# Substitutions in a nanobody against the putative acetyltransferase YdaF

The surface covered by this nanobody on YdaF, a putative ribosomal N-acetyltransferase from Pseudomonadota, ran from an N-terminal loop across partly hydrophobic strands to an acidic loop and a helical patch bearing glutamates.

Target sequence: MALFRAVPWSEPAVPAIPGAGVVLRTPQMADYEPWAELRTQSRDFLTPWEPLWPADELSRAAFRRRLRRYARDLREDLAYPFFVFRIEDDGLVGGLTLSHVRRGVAQSASLGYWMGQPYAGRGYMSAAVAALVPFAFQTLRLHRVEAACVPTNQPSIRLLERNGFEREGYARRYLCINGNWADHYLYARMRED

Starting nanobody: EVQLVESGGGVVQPGGSLRLSCAASGFSVGYYAMYWYRQAAGIERELIARIDYLGSTKYVDSVKGRFTISRDNSENTMYLQMNSLRAEDTGLYYCAKGRYLLGSGLKLIWGQGTLVTVSS

Predicted starting complex, target first:
Amino acid sequence: MALFRAVPWSEPAVPAIPGAGVVLRTPQMADYEPWAELRTQSRDFLTPWEPLWPADELSRAAFRRRLRRYARDLREDLAYPFFVFRIEDDGLVGGLTLSHVRRGVAQSASLGYWMGQPYAGRGYMSAAVAALVPFAFQTLRLHRVEAACVPTNQPSIRLLERNGFEREGYARRYLCINGNWADHYLYARMRED
Amino acid sequence: EVQLVESGGGVVQPGGSLRLSCAASGFSVGYYAMYWYRQAAGIERELIARIDYLGSTKYVDSVKGRFTISRDNSENTMYLQMNSLRAEDTGLYYCAKGRYLLGSGLKLIWGQGTLVTVSS
Repeated sequence: MALFRAVPWSEPAVPAIPGAGVVLRTPQMADYEPWAELRTQSRDFLTPWEPLWPADELSRAAFRRRLRRYARDLREDLAYPFFVFRIEDDGLVGGLTLSHVRRGVAQSASLGYWMGQPYAGRGYMSAAVAALVPFAFQTLRLHRVEAACVPTNQPSIRLLERNGFEREGYARRYLCINGNWADHYLYARMRED
Repeated sequence: EVQLVESGGGVVQPGGSLRLSCAASGFSVGYYAMYWYRQAAGIERELIARIDYLGSTKYVDSVKGRFTISRDNSENTMYLQMNSLRAEDTGLYYCAKGRYLLGSGLKLIWGQGTLVTVSS
């Protein structure tokens, strides 16, 4: 019998999730160049709404470390990170993550996302969130998805409310965004039984 | 590193069949749209078949009903089954993966090609 050394590329831990004109799938090293290019071109657009970027944020080595962390989180049911791609040409438009997965009496996770500046305002992230919600409730069996946004982030507010998230509160100095502890609106969406 | 390696080309008589394979490494074939192109002598490469991440397929009219694109995610391999081959199907056959970049749009990453010769 011939020894086949081939270690087949492992099947993805999570199947691709289709949405209206988009697909969500877990990142792979083949996505580095599109990701780095989009993040670089969107830096000024994203910085007001994100934690400070580490000095090596855009390096290939840092991306590899990020993917190893993502793989561990997926295996341990701690987070579900996705990149969002256009179906028509596989163009990367943003990222969308369910993080801080809590089981037991909580059955909840936190939603975070980023949108590449060239693709903002075109409905891609709304389609992506609409696709992610059934995955969270039906596949992951979560009861509740939470999200937080800085009160001046009007596009995020509209995105969340359009996707059925409701405001539940106001958290003072909730996250360190762009070097400053920022207040956030707190949103959630629950599974409807 | 993304790599694509075609195999299965050869010489076949008109009306015959061949199955081409495209072994992929550096990415999961089930996550991306994948393509088969062919190039006859003196002609630009032409798209002949596409399969997307959902398994939906598209073909150019000249091969519809004769060629079938498929993939096996567990082997990370894409296939092209070619039936009812004709002399005009002779050419170099390439598999490709799309890569979209902001400055250049959709660009394809190519394999090296495998030669198919249909001759009487």

Numbering is sequential along each chain and follows no antibody scheme. All structures and changes in binding were computed, and none was measured.

In the starting model, CDR1 lay against target W9, R25 and Q28, and CDR2 covered target P18, V23 and I87. CDR3 reached from the target loop around D89 to the helix carrying E33 and E37. Each mutant was made from, and compared with, the best design so far, called the incumbent.

## 1. L101W

Binder L101, in CDR3, rested against the target's helical residues E33, P34 and E37. Replacing it with tryptophan was predicted to be severely damaging. The mutant had no reliable binding pose, so its contacts could not be interpreted. The indole may have been too large for the space that leucine occupied.

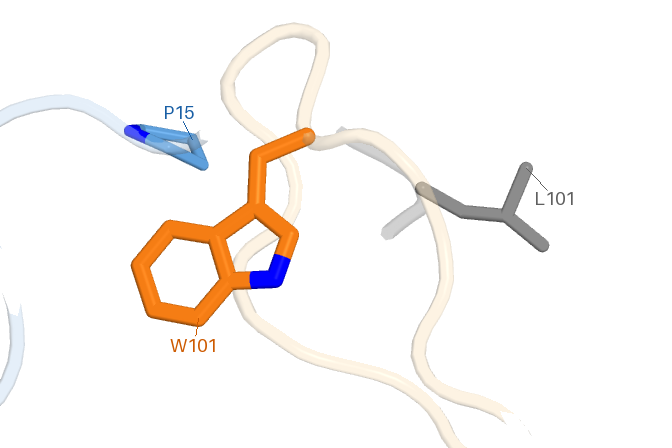
L101W near target P15, with the old binder laid onto the new pose, the old side chain gray, the new one orange and the target blue. Each close-up shows one of several predicted models, with close polar atoms joined by dashes; a bond that most other predictions lack is treated as absent in the text.

## 2. Y100E

Y100 in CDR3 hydrogen-bonded to target R86 and lay against D89 and G91. With glutamate there, predicted affinity decreased sharply, and the binder could not be placed with confidence. Although glutamate can pair with arginine, here it probably sacrificed the ring's packing and brought negative charge to an already acidic loop.

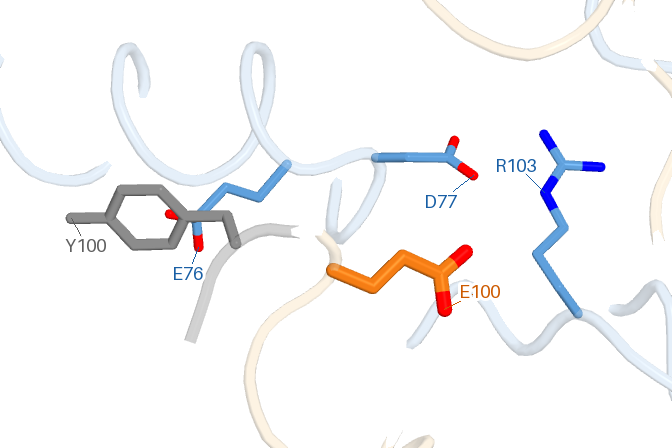
Y100E with target E76, D77 and R103, the old binder overlaid on the new pose.

## 3. F27W

F27 in CDR1 only grazed target W9, Q28 and A30. The substitution to tryptophan was predicted to be damaging and left the pose uncertain. Such sparse contacts did not explain the loss, though phenylalanine may have helped to shape CDR1.

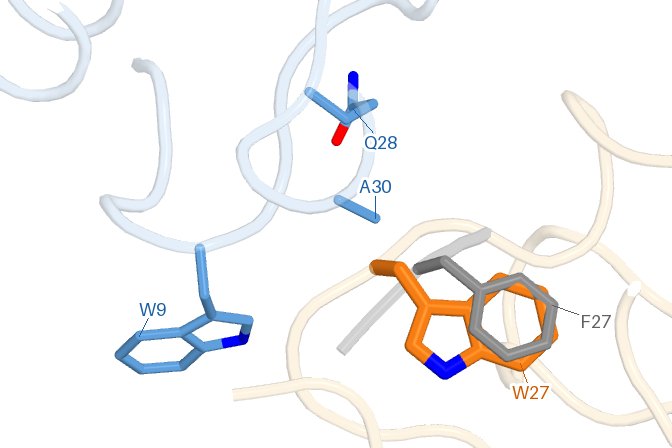
F27W beside target W9, Q28 and A30.

## 4. S28L

Binder S28, also in CDR1, touched target W9 and hydrogen-bonded to target Q28 through both backbone and side chain. Leucine decreased predicted affinity. It still met W9, but the bonds to Q28 were gone, perhaps because the bulkier side chain kept the loop from settling as closely.

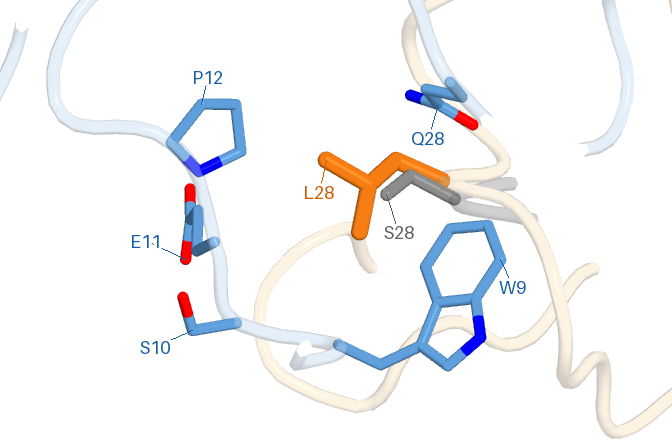
S28L among target W9, S10, E11, P12 and Q28.

## 5. R99E

R99 in CDR3 formed a salt bridge with target E33 and leaned on P34. Reversing its charge was predicted to be highly damaging, and no dependable pose emerged. The likely cause was that attraction to E33 had turned into repulsion from the acidic helix.

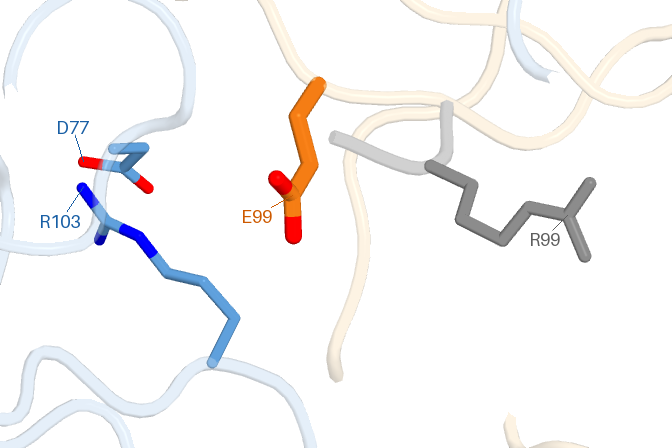
R99E with target D77 and R103, the old binder superimposed on the new pose.

## 6. L101G

This substitution removed the CDR3 side chain that covered target E33, P34 and E37. Predicted affinity decreased steeply, and the model found no convincing placement. Glycine presumably gave up the packing against the helix while also making the loop more flexible.

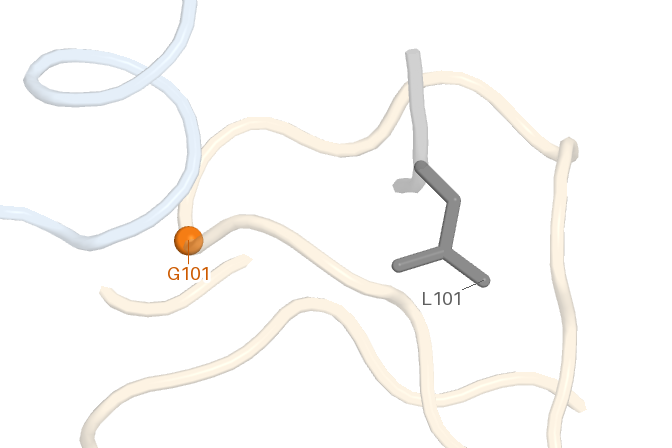
L101G with the old binder laid onto the new pose and no target residue near enough to draw.

## 7. L101F

Phenylalanine replaced the same leucine over target E33, P34 and E37. This was predicted to be very damaging, again without a trustworthy pose. Taken with tryptophan and glycine, the result suggested that the site suited leucine's size and branched shape, and that hydrophobicity alone was insufficient.

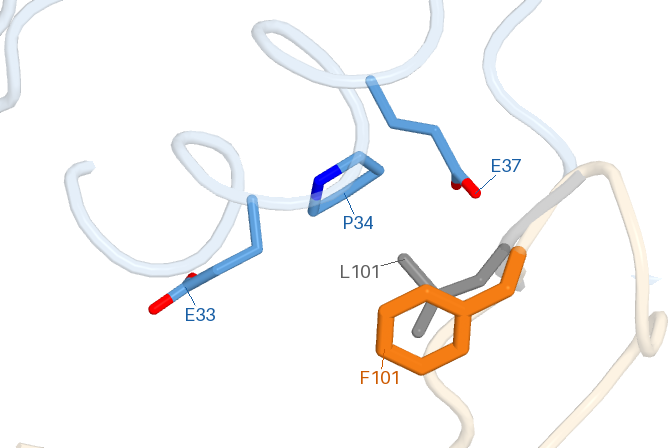
L101F beside target E33, P34 and E37.

## 8. F27R

Arginine took the place of binder F27, which had only marginal contact with target W9, Q28 and A30. A large decrease in predicted affinity followed, and the binding mode was unresolved. Since both a larger ring and a charged chain fared poorly, F27 plausibly supported the loop from within the nanobody.

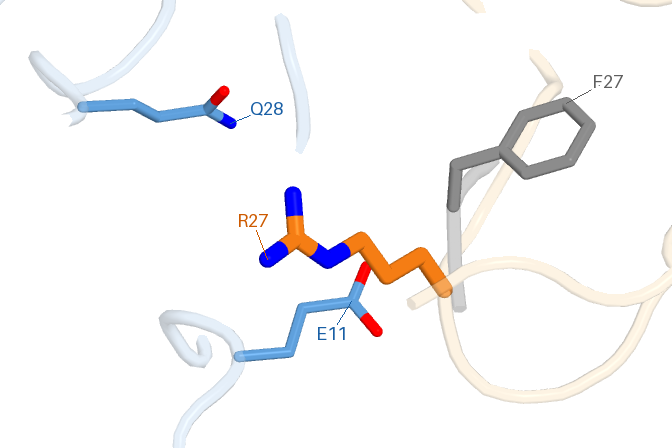
F27R near target E11 and Q28, with the old binder overlaid on the new pose.

## 9. L106N

L106 in CDR3 just brushed target D89. Asparagine was predicted to be strongly damaging and yielded no reliable complex. That faint contact could not account for the result; the leucine may instead have braced CDR3 against the body of the nanobody.

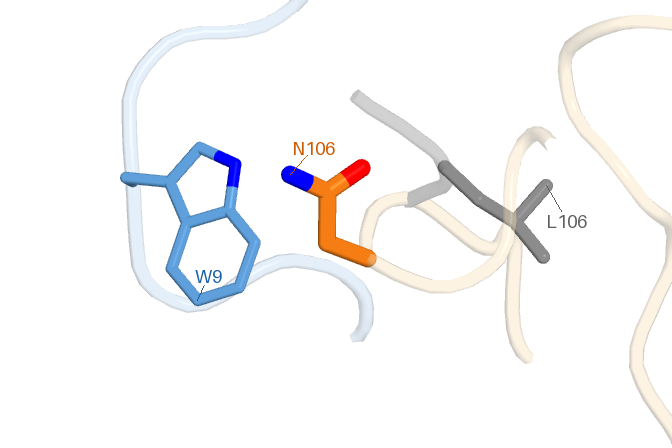
L106N near target W9, with the old binder superimposed on the new pose.

## 10. S28E

Glutamate replaced the CDR1 serine that touched target W9 and bonded to Q28. Predicted affinity decreased greatly, and the starting design remained the incumbent. No pose was secure enough to interpret, but a long side chain may have fitted poorly, as with leucine, with the charge adding a further cost.

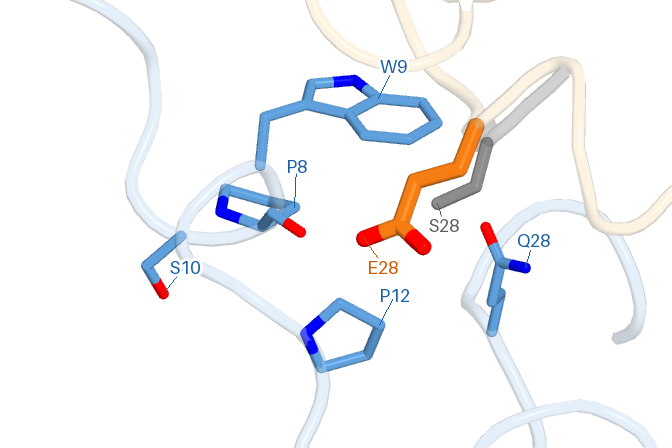
S28E among target P8, W9, S10, P12 and Q28.

## 11. G103S

G103 in CDR3 scarcely reached target E37. Serine was predicted to be advantageous, and this mutant became the incumbent, so G103S was carried forward. S103 hydrogen-bonded to E37 through both its backbone and its hydroxyl, while binder S28 gained contact with target P12. Replacing a flexible glycine probably steadied the loop in a position to bond with the carboxylate.

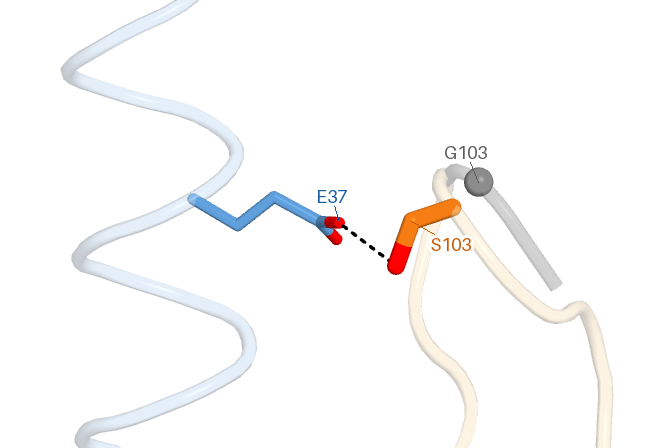
G103S beside target E37.

## 12. S28T

In the new incumbent, binder S28 lay against target P12 and bonded to Q28 through backbone and side chain. Threonine was predicted to be tolerated, but offered no gain and was not kept. It preserved the bonds to Q28 but lost the P12 contact, and binder Y31 stopped packing against target T26. A small hydroxyl-bearing residue apparently fitted where leucine and glutamate had not.

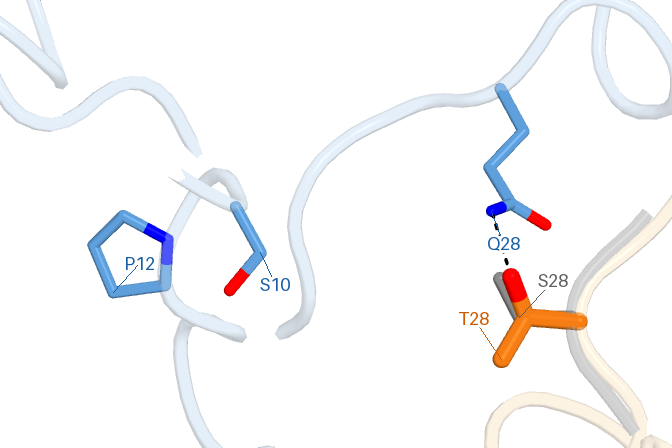
S28T with target S10, P12 and Q28.

## 13. S103R

Binder S103 engaged target E37 with its backbone and hydroxyl. Arginine left predicted affinity about the same, so serine stayed. The new residue retained the backbone bond and formed no salt bridge. This suggested that the benefit over glycine came more from the backbone interaction, or from reduced flexibility, than from the hydroxyl.

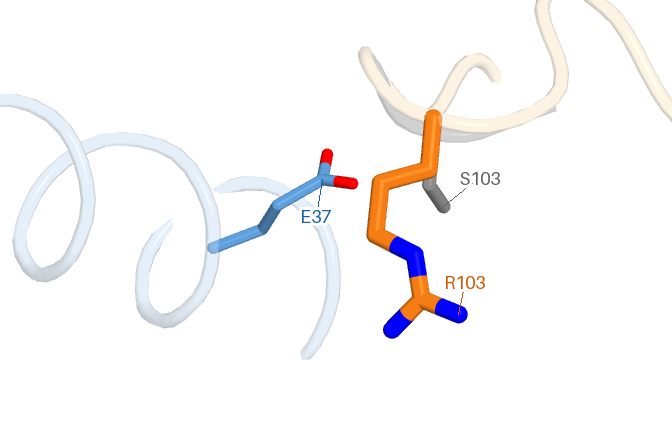
S103R beside target E37.

## 14. Y32N

Y32 in CDR1 rested on target R25 and hydrogen-bonded to D31. The change to asparagine was predicted to be damaging. N32 only skimmed target R25 and Q28, and binder S28 lost its side-chain bond to Q28. The short amide may have been a poor fit for the space that tyrosine vacated.

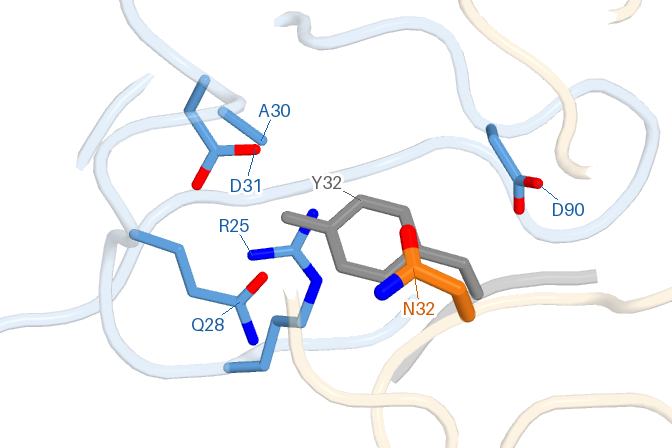
Y32N among target R25, Q28, A30, D31 and D90.

## 15. Y32Q

Glutamine, one methylene longer than asparagine, replaced the same tyrosine at target R25 and D31. Predicted affinity was essentially unchanged, and the incumbent stood. Q32 made only glancing contact with target D90, while binder S28 again lost its side-chain bond to Q28 but gained packing against target W9. The aromatic ring therefore seemed dispensable, although the contacts did not clearly explain why the two amides differed.

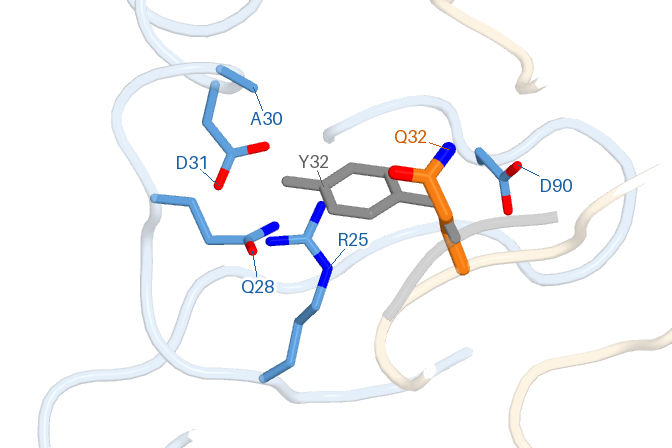
Y32Q among target R25, Q28, A30, D31 and D90.

## 16. L102I

L102 in CDR3 nestled against target L38, P118 and Y119, with its backbone bonded to E37. Isoleucine was predicted to be tolerated and was not adopted. It held the backbone bond and packed against target E37, L38, Q41 and Y119, and binder S28 gained a hydrogen bond to target W9. This largely hydrophobic patch seemed to accept either branching pattern.

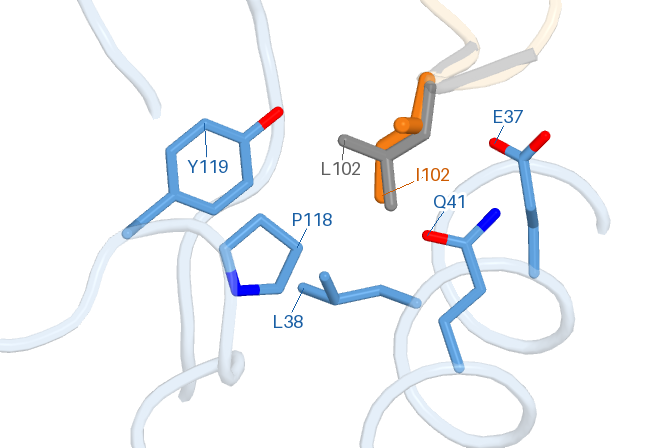
L102I with target E37, L38, Q41, P118 and Y119.

## 17. Y31F

Y31 in CDR1 contacted target P12, A16, R25, T26 and Q28. Its hydroxyl bonded to T26 and the backbone of target V14, and its own backbone bonded to R25. Removing the hydroxyl made little difference to predicted affinity, and tyrosine was retained. F31 kept the packing against P12, A16 and R25 along with the backbone bond. The hydroxyl's bonds may have done little more than repay the cost of removing it from water.

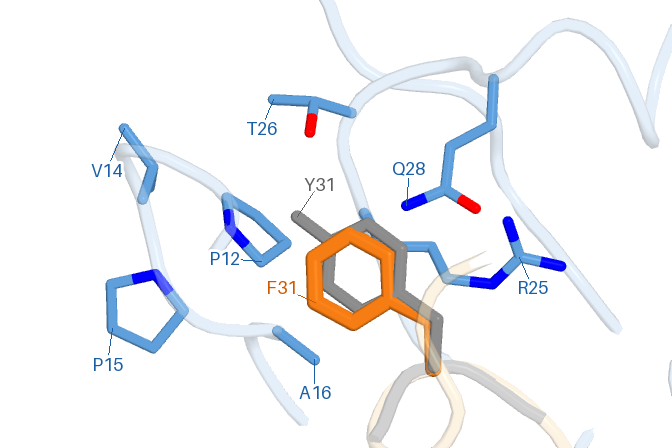
Y31F among target P12, V14, P15, A16, R25, T26 and Q28.

## 18. Y53I

Y53 in CDR2 lay over target V23 and I87. With isoleucine, predicted affinity increased, and the mutant became the incumbent. I53 packed against the target's strand residues V23 and R25. Elsewhere, binder R50 gained a salt bridge to target D90, binder L54 reached target A16, and binder Y32 reached target A30. Binder S28 lost its contact with target P12 and its bonds to Q28. The smaller side chain probably let CDR2 settle closer, so the benefit may have come from a shift across the interface.

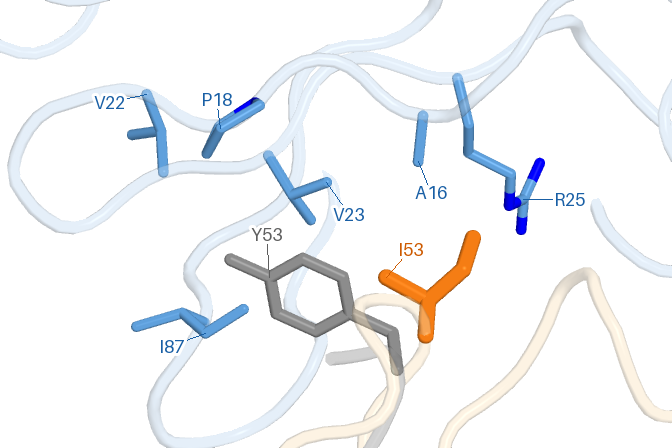
Y53I with target A16, P18, V22, V23, R25 and I87.

## The best design and what the target favored

The best design carried G103S and Y53I. Its predicted binding was far better than that of the starting nanobody, and its interface was modelled with confidence.

Final sequence: EVQLVESGGGVVQPGGSLRLSCAASGFSVGYYAMYWYRQAAGIERELIARIDILGSTKYVDSVKGRFTISRDNSENTMYLQMNSLRAEDTGLYYCAKGRYLLSSGLKLIWGQGTLVTVSS

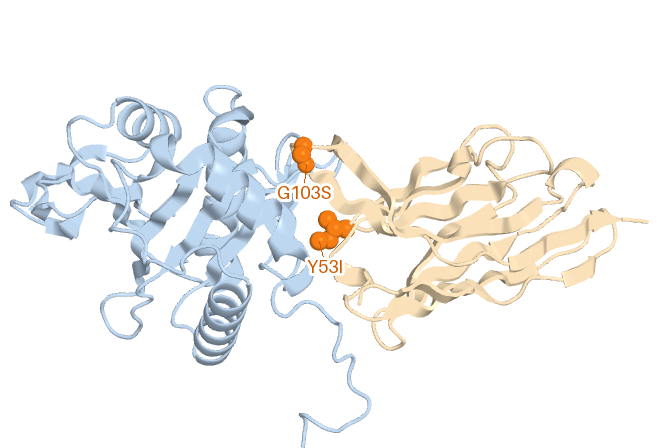
The whole final complex, with the target pale blue, the binder pale orange, and binder I53 and S103 as orange spheres.

The predictions favored a CDR3 closely matched to the target's acidic helix and loop. That meant a positive R99 facing target E33, Y100 spanning target R86, D89 and G91, and leucine at binder position 101 against the helix. Position 102 accepted leucine or isoleucine against target L38 and Y119. At 103, serine improved on glycine and arginine did about as well, both with a backbone bond to target E37.

On the strands, the models preferred isoleucine to tyrosine at binder position 53. Beside it, L54 covered target A16, P18, V23 and I87, while binder R50 and Y35 bonded to target D90. In CDR1, either tyrosine or phenylalanine served at position 31 against target R25, and position 32 accepted tyrosine or glutamine but not asparagine. Position 28 favored serine or threonine, although its bonds to target Q28 were absent from the best design.

The predictions argued against glutamate at binder positions 99 and 100, aromatic residues or glycine at 101, and long side chains at 28. They also favored leaving binder F27 and L106 alone, since every substitution tried there was predicted to be damaging despite their slight contact with the target.